Computed Changes at the Interface Between a Nanobody and an HMA Domain

The target is an HMA domain-containing protein from Bacillota, and the sequence used here may be one domain of it. Domains of this family are small folds that commonly bind metal ions.

Target sequence: MKEIKIHIEGMKCEGCVNRVKNVIGSLKDVSTYDVSLENKELVATVKKEKVIPEILSKIDALGFTASVEE

The binder is a nanobody, a single antibody domain that meets its target mainly through three loops, CDR1, CDR2 and CDR3. Residues in both chains are numbered sequentially from the first one shown.

Starting design: QVQLVESGGGLVQAGGSLRLSCAASGRTSYIADMGWFRQAPGKERESVAAISIGSSRIHYADSVKGRFTISRDNSKNTVYLQMNSLKPEDTAVYYCAAAYLYAGLNEAEYKYWGQGTQVTVSS

Every structure and every outcome below comes from computer prediction, not measurement, and real binding may differ. The starting design sits against a helical stretch of the target from E49 to A61 and the neighbouring strand residues K2 and T65 to V68, with E70 in a loop at the edge. In CDR1, the binder's S29 rests against the target's P53, while Y30 hydrogen-bonds to K2 and lies over I52 and V68. CDR2 gathers around the target's D60: S52 and S56 hydrogen-bond to it, the backbone of G54 does the same, and R57 forms a salt bridge with it. I53, also in CDR2, fills a patch made by P53, L56 and S57. CDR3 contributes less, chiefly Y102 against T65. Each mutant below is built on the incumbent, the best design at that point, and is compared with it.

The first mutant carries S29F, in CDR1. S29F appears to improve binding to the target, according to the prediction, and it becomes the incumbent. The original serine is small and polar and reaches only the target's P53. The phenylalanine still covers P53 and now also lies against E49 and K50 on the same helix. A likely reason is size: the larger aromatic ring offers more surface to this part of the helix than serine can.

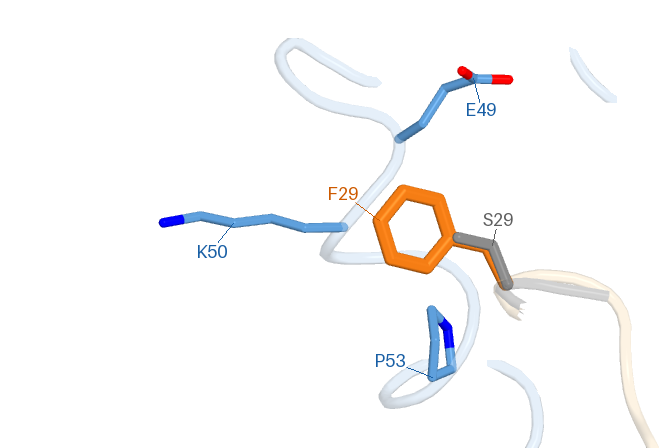
Close-up of S29F with the target's E49, K50 and P53; the old side chain is gray, the new one orange and the target's residues blue. These views use one predicted model apiece and draw its polar contacts as dashes; only those that persist from model to model count as bonds in the text.

The next mutant changes the same position again, with F29W. The F29W variant is predicted to lose affinity for the target, so F29 stays. Tryptophan is also aromatic, and larger still, and it is modelled against the same three target residues, E49, K50 and P53. The contacts therefore do not explain the drop. What the result does suggest is that added aromatic bulk is not a benefit without limit here, and that phenylalanine suits the spot better than its larger relative.

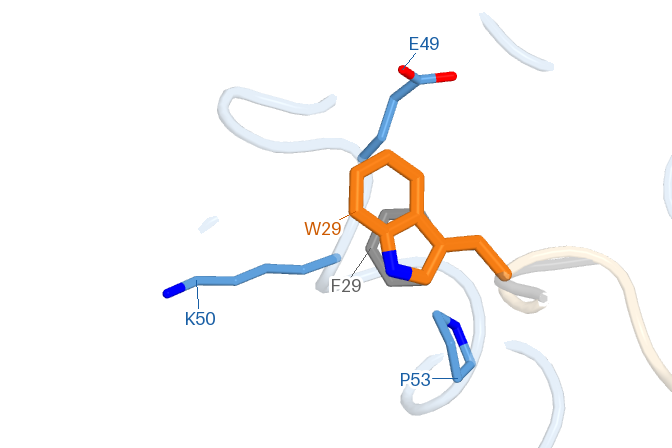
Close-up of F29W with the target's E49, K50 and P53.

I31L + Y102R pairs an edit in CDR1 with one in CDR3. Engagement of the target by the I31L + Y102R variant wanes sharply in the prediction, and the incumbent is retained. Before the edits, I31 only grazes the target's L56, while Y102 rests against T65. Afterwards the model cannot place the binder reliably, so there are no new contacts to interpret. Isoleucine to leucine is a mild change and tyrosine to arginine a drastic one, since it swaps an aromatic ring for a positive charge. That makes Y102R the more suspect of the two, but the pair was not separated and the blame remains open.

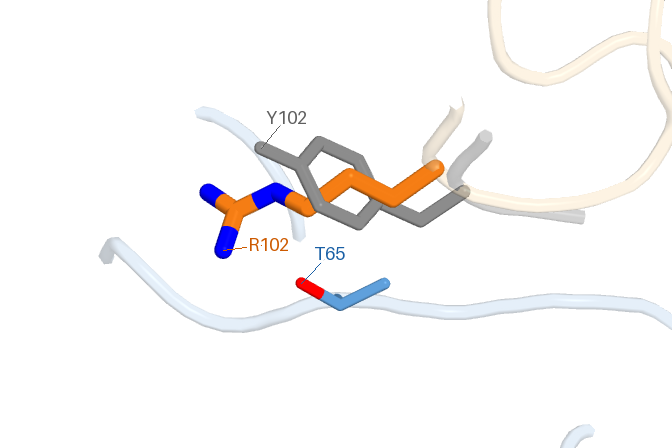
Close-up of Y102R with the target's T65.

G54A adds a single methyl group in CDR2. Per the predictions, G54A appears to boost binding by a large margin, and it is carried forward. Glycine has no side chain, so G54 meets the target only through a backbone hydrogen bond to D60. Alanine keeps that bond and adds contact with S57, D60 and A61. The neighbouring I53 now reaches D60 as well, although S56 gives up its own backbone hydrogen bond to that residue. The gain probably reflects a small nonpolar group filling space beside the helix without disturbing the backbone bond.

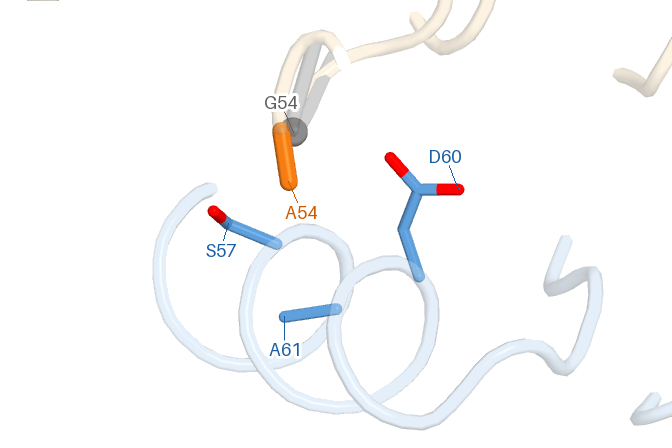
Close-up of G54A with the target's S57, D60 and A61.

S52P + Y100W joins an edit in CDR2 to one in CDR3. Summary line: S52P + Y100W and predicted binding to the target. Direction: downward, and steeply. The incumbent keeps its place. In it, S52 hydrogen-bonds to the target's D60, while Y100 has only light contact with S67 and V68. The mutant has no dependable predicted placement, so its own contacts cannot be read. Proline lacks the hydroxyl that serine has, so loss of the bond to D60 is a plausible part of the problem. Whether Y100W also does harm cannot be told from the pair.

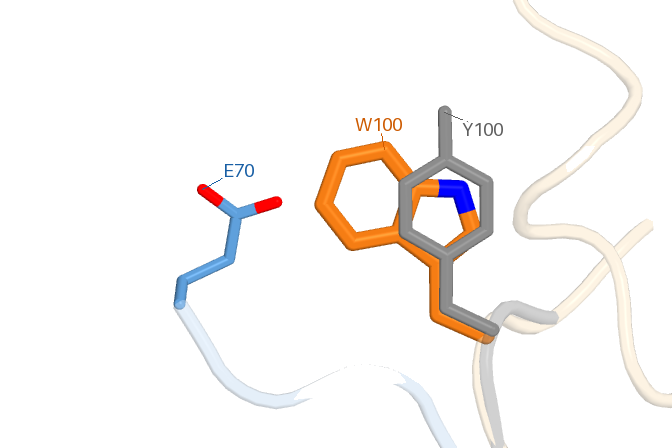
Close-up of Y100W, laid onto the earlier design's pose, with the target's E70.

I53N + S55T places two edits close together in CDR2. Bottom line on I53N + S55T: much poorer binding, as predicted, and neither edit is kept. In the incumbent, I53 is a central contact, lying against the target's P53, L56, S57 and D60, whereas S55 only skims D60. With both edits the predicted position of the binder becomes too uncertain to interpret. Asparagine is polar and shorter than isoleucine, a poor exchange for a side chain that sits over P53 and L56. S55T is the gentler change, but its share in the result is unknown.

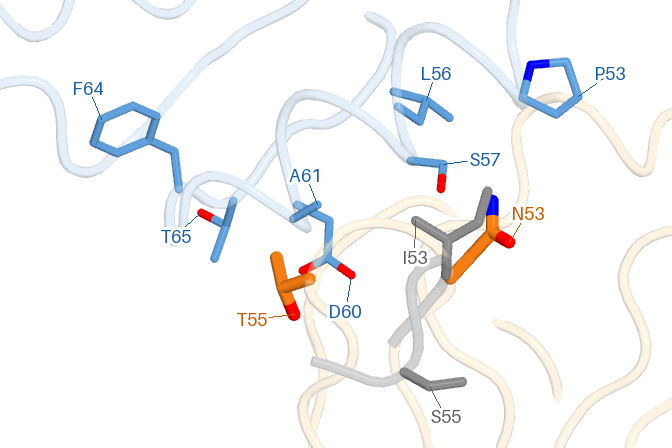
Close-up of I53N and S55T, laid onto the earlier design's pose, with target residues including P53, L56, S57 and D60.

I53Y + Y100I returns to position 53 and adds an edit in CDR3. The pair appears to impair binding to the target severely, by the model's estimate, and the incumbent stands. I53 again starts with its full set of neighbours, P53, L56, S57 and D60, and Y100 with its slight contact to S67 and V68. No trustworthy arrangement emerges for the mutant. Tyrosine can make nonpolar contacts, but it is much larger than isoleucine and may not fit the same space. Because Y100I came along with it, this remains a suspicion about I53Y, not a finding.

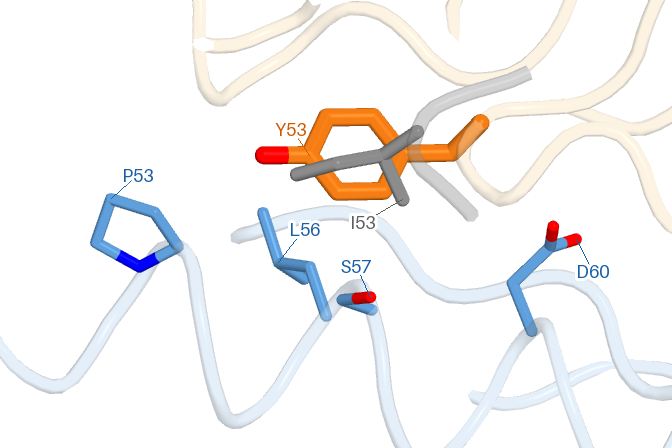
Close-up of I53Y with the target's P53, L56, S57 and D60.

I53Q tests position 53 with no second edit. The I53Q variant is predicted to lose a great deal of affinity for the target, and I53 is retained. Here the effect belongs to one side chain. Isoleucine's contacts with P53, L56, S57 and D60 have no reliable counterpart in the mutant, whose placement the model cannot settle. Glutamine is long enough to reach across the patch, but it ends in a polar amide. The likeliest reading is that a polar group is poorly suited to a position that faces P53 and L56.

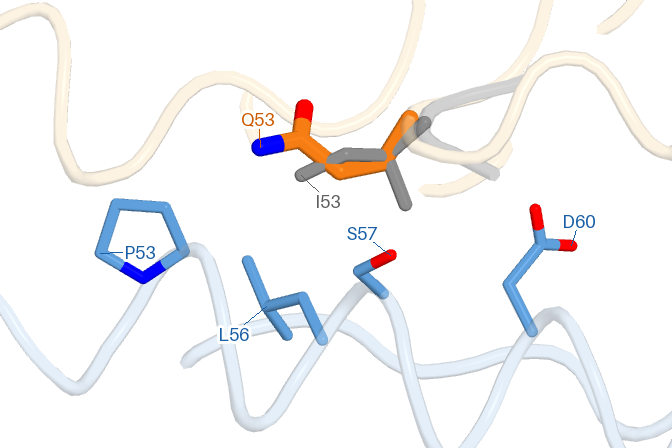
Close-up of I53Q with the target's P53, L56, S57 and D60.

S56F replaces a small polar residue of CDR2 with a large aromatic one. Engagement of the target by the S56F variant is predicted to wane markedly, and the edit is dropped. The serine's side chain hydrogen-bonds to D60, both to its backbone and to its side chain, and rests against it. Phenylalanine still lies against D60 and adds A61, but it can form neither hydrogen bond. Nearby, I53 loses its contact with S57 and A54 its contact with A61, while R57 gains a hydrogen bond to the backbone of F64. The added ring surface does not appear to repay the lost polar contacts with D60.

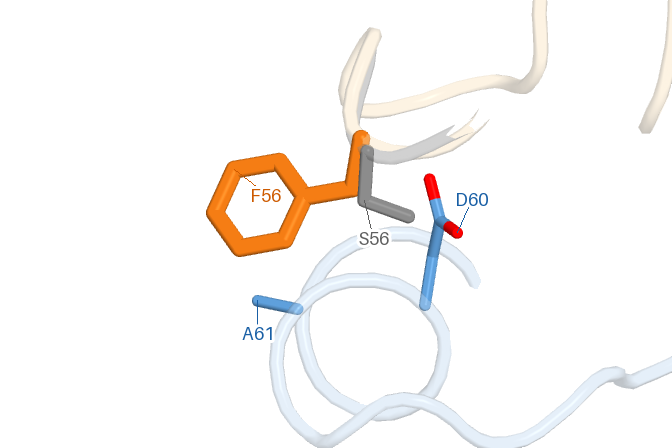
Close-up of S56F with the target's D60 and A61.

Y100R + Y102S changes two tyrosines in CDR3. Per the predictions, Y100R + Y102S appears to boost binding, and both edits enter the incumbent. Y100 had only brushed the target's S67 and V68; R100 hydrogen-bonds to the backbone of V68. At position 102, the much smaller serine still rests against T65, as the tyrosine did. In CDR1, the unchanged R27 now forms a salt bridge with E49. The new polar and charged contacts are a reasonable explanation for the gain, though the pair does not show which edit matters more.

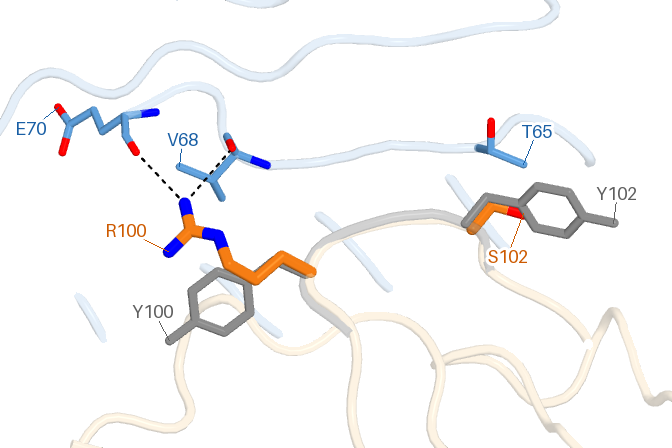
Close-up of Y100R and Y102S with the target's T65, V68 and E70.

F29W + A54L enlarges one side chain in CDR1 and another in CDR2. Summary line: F29W + A54L and predicted binding to the target. Direction: downward, by a wide margin. Both positions stay as they were. F29 had been lying against E49, K50 and P53, and A54 against S57, D60 and A61 while its backbone held D60. The mutant has no pose firm enough to show what replaces these contacts. F29W alone was already predicted to be worse in an earlier incumbent, though less severely. Leucine may be too bulky for the space that alanine fills, but the pair leaves that unproven.

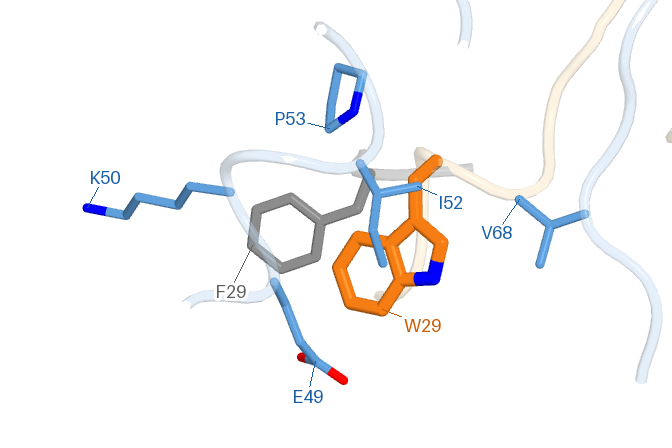
Close-up of F29W with target residues including E49, K50, I52 and P53.

S55E + S56N alters two neighbours in CDR2. Bottom line on S55E + S56N: far poorer binding, in the model's view, and the incumbent is unchanged. S55 had only slight contact with D60, and E55 has no lasting contact with the target. S56 had two side-chain hydrogen bonds to D60; N56 merely grazes D60 and A61. The salt bridge between R27 and E49 and the backbone hydrogen bond from I53 to D60 also disappear, while F29 gains contact with I52. A glutamate brings negative charge close to the negatively charged D60, which may contribute, but the two edits cannot be told apart.

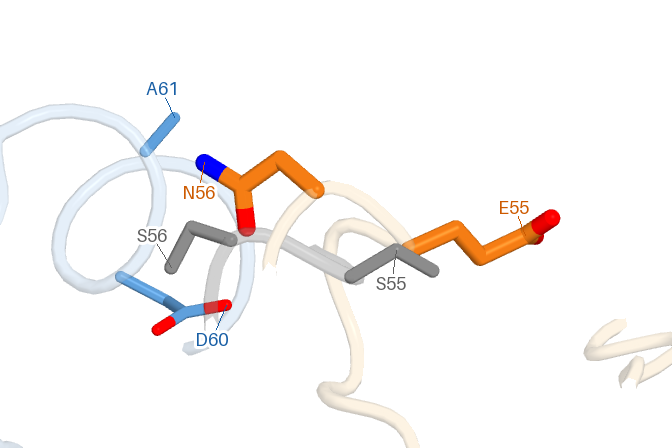
Close-up of S56N and S55E with the target's D60 and A61.

Y30I + L101H combines an edit in CDR1 with one in CDR3. The pair appears to impair binding to the target heavily, as computed, and it is not carried forward. Y30 had hydrogen-bonded to K2 and covered I52 and V68. I30 keeps only a light touch on V68 and E70. Position 101 hardly changes, with leucine and histidine alike just reaching S67. Elsewhere, R27 loses its salt bridge with E49, and F29 gives up K50 but gains I52. Isoleucine has neither the ring nor the hydroxyl of tyrosine, which makes Y30I the likelier cause, although the pair alone cannot confirm it.

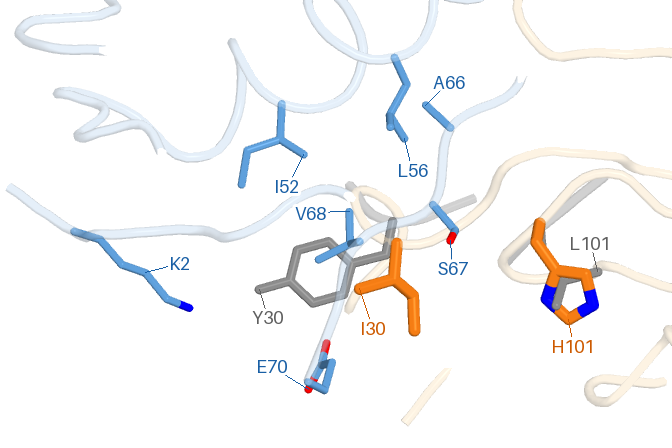
Close-up of Y30I and L101H with target residues including K2, I52, S67 and V68.

Y30F removes only the hydroxyl from the tyrosine in CDR1. The Y30F variant is predicted to lose much of its affinity for the target, and Y30 remains. This is a narrower test than the previous one, because the aromatic ring is kept. F30 still lies against V68, but the hydrogen bond to K2 is gone, and so is the contact with I52. Phenylalanine cannot make the polar bond that tyrosine makes, and this loss probably accounts for much of the predicted fall.

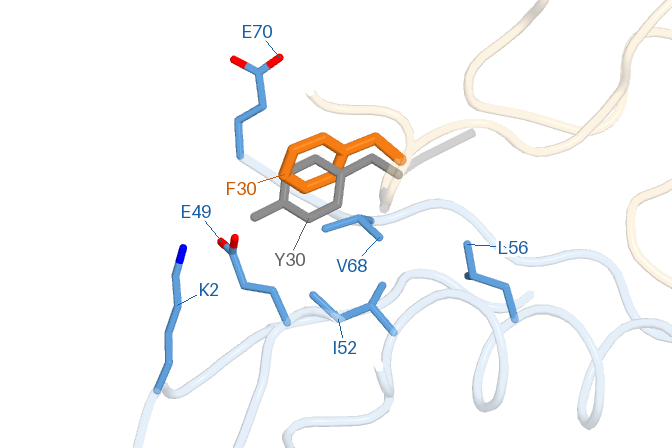
Close-up of Y30F with target residues including K2, I52 and V68.

Y30F + S55Y repeats that edit and adds a tyrosine in CDR2. Engagement of the target by the Y30F + S55Y variant is predicted to wane greatly, and the incumbent holds. Y30 again stands to lose its bond to K2 and its cover over I52 and V68, while S55 begins with only a slight touch on D60. This time the model does not settle on a position for the binder. Y30F is enough to bring a large predicted loss by itself, so the pair says little about S55Y, which might be harmful, harmless or even helpful in another setting.

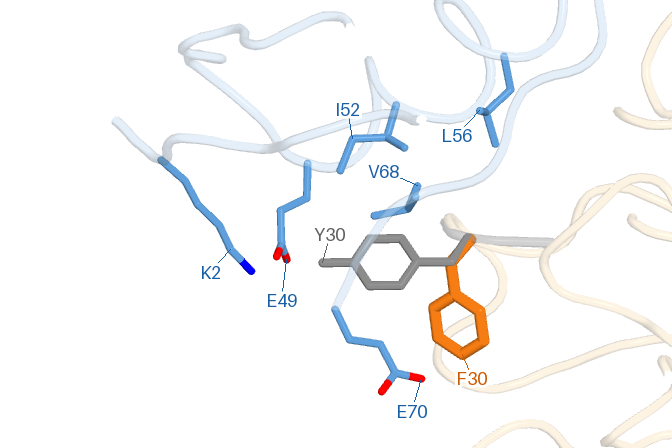
Close-up of Y30F, from the mutant that also carries S55Y, with target residues including K2, I52 and V68.

A32T + L101E puts a polar residue in CDR1 and an acidic one in CDR3. Per the predictions, A32T + L101E appears to boost binding, and both edits join the incumbent. The visible changes are small. A32 had just reached the target's A66, and T32 grazes L56 as well. L101 and E101 both make only light contact with S67. Meanwhile, R100 loses its hydrogen bond to the backbone of V68. These contacts do not account for the improvement, and nothing here shows which edit is responsible.

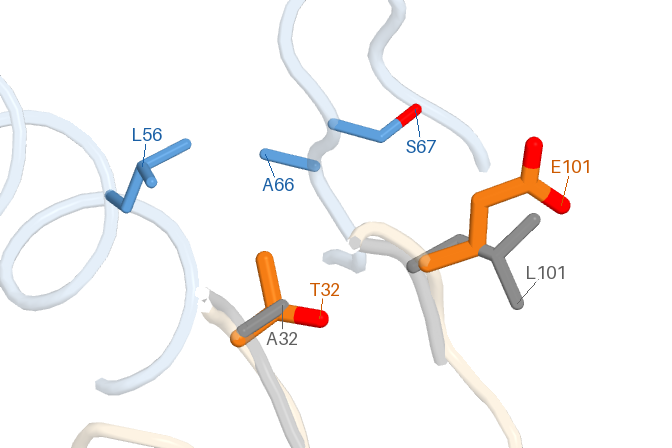
Close-up of A32T and L101E with the target's L56, A66 and S67.

I53V trims the CDR2 isoleucine by one carbon. Summary line: I53V and predicted binding to the target. Direction: downward, again by a large margin. I53 is kept. Valine is nonpolar like isoleucine and still lies against L56, S57 and D60, but it no longer reaches P53. The backbone hydrogen bond from this position to D60 is lost too. The shorter side chain probably leaves part of the patch uncovered, so being nonpolar does not seem to be sufficient here; length appears to matter as well.

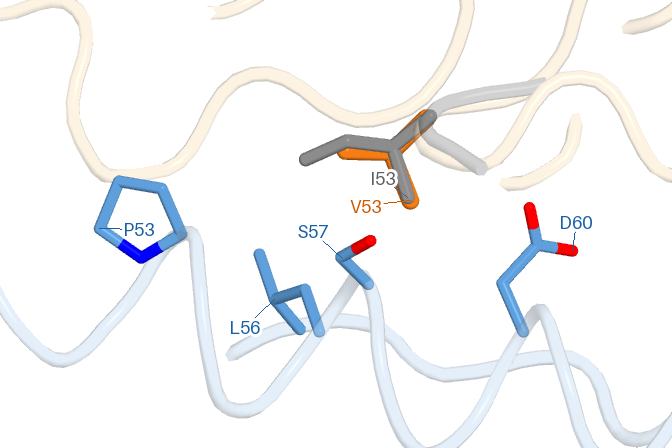
Close-up of I53V with the target's P53, L56, S57 and D60.

S55G + S102Y edits CDR2 and restores a tyrosine in CDR3. Bottom line on S55G + S102Y: predicted binding essentially unaffected, so the incumbent is not replaced. G55 grazes D60 just as S55 did, and Y102 rests against T65 just as S102 did. E101 moves into fuller contact with S67, while R57 loses its salt bridge with D60. The small gain and the loss may offset each other, but the contacts alone cannot establish that.

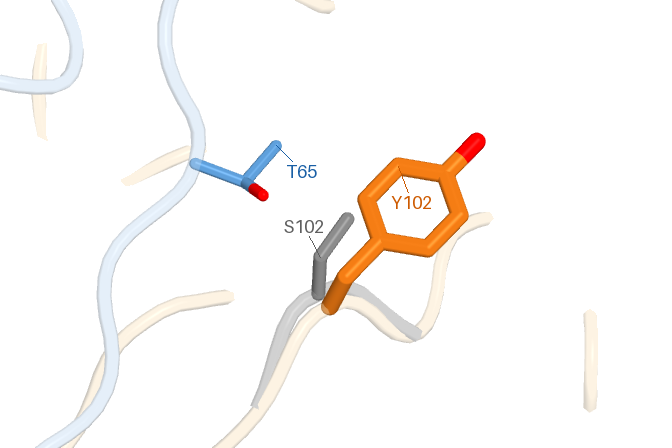
Close-up of S102Y with the target's T65.

S55G is then taken without the CDR3 edit. S55G appears to have no effect on binding to the target, as far as the prediction can tell, and S55 stays. The glycine keeps the same slight contact with D60, and the salt bridge between R57 and D60 is again missing. Since the ranking hardly moves, the serine side chain seems to matter little here, and that salt bridge may be less important than its charges suggest. Comparison with the preceding mutant also implies that serine and tyrosine at position 102 are nearly interchangeable in this setting.

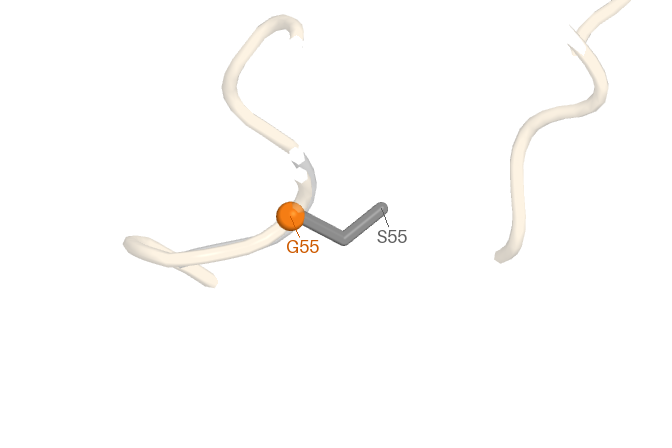
Close-up of S55G, where no target residue is close enough to be drawn.

The best design overall is therefore the incumbent formed by S29F, G54A, Y100R + Y102S and A32T + L101E. It is predicted to bind far better than the starting design, and its modelled interface is a confident one.

Final design: QVQLVESGGGLVQAGGSLRLSCAASGRTFYITDMGWFRQAPGKERESVAAISIASSRIHYADSVKGRFTISRDNSKNTVYLQMNSLKPEDTAVYYCAAARESAGLNEAEYKYWGQGTQVTVSS

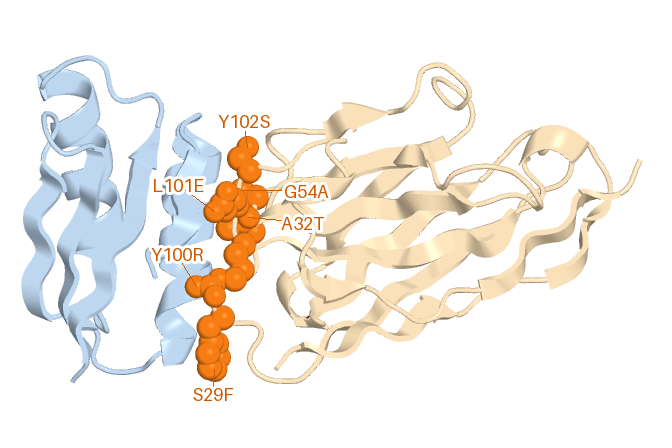
The whole final complex, with the target in pale blue, the binder in pale orange and the side chains that differ from the start as orange spheres.

Taken together, the predictions favor a binder that holds this target through CDR1 and CDR2, with CDR3 in a supporting role. Position 53 is the most demanding. It favors isoleucine, which covers the target's P53, L56, S57 and D60; glutamine and the shorter valine are each predicted to be much worse alone, and asparagine and tyrosine fail in pairs. Position 30 favors tyrosine, whose ring covers I52 and V68 and whose hydroxyl allows the bond to K2. Losing the hydroxyl alone is costly in the model.

Position 29 favors a phenylalanine against E49, K50 and P53, ahead of both serine and tryptophan. Position 54 favors alanine over glycine, while leucine is doubtful, having been tried only alongside F29W. Around D60, the binder does best with small polar side chains that can hydrogen-bond. Phenylalanine at position 56 is predicted to be poor, and asparagine there, like proline at position 52, appears only in failing pairs. Position 55 tolerates glycine, but the larger or charged replacements were never tested alone.

In CDR3, the advice is looser. Arginine at position 100 and serine at 102 arrive together in an improved mutant, yet the arginine's bond to V68 later vanishes without a predicted penalty, and tyrosine at 102 does about as well as serine. Arginine at 102 is best treated with caution. Threonine at position 32 and glutamate at 101 are favored only as a pair, for reasons the contacts leave unclear. Above all, the predictions favor keeping the nonpolar fit of I53 and the polar contacts to K2 and D60 intact, and avoiding bulk or polarity that would disturb them.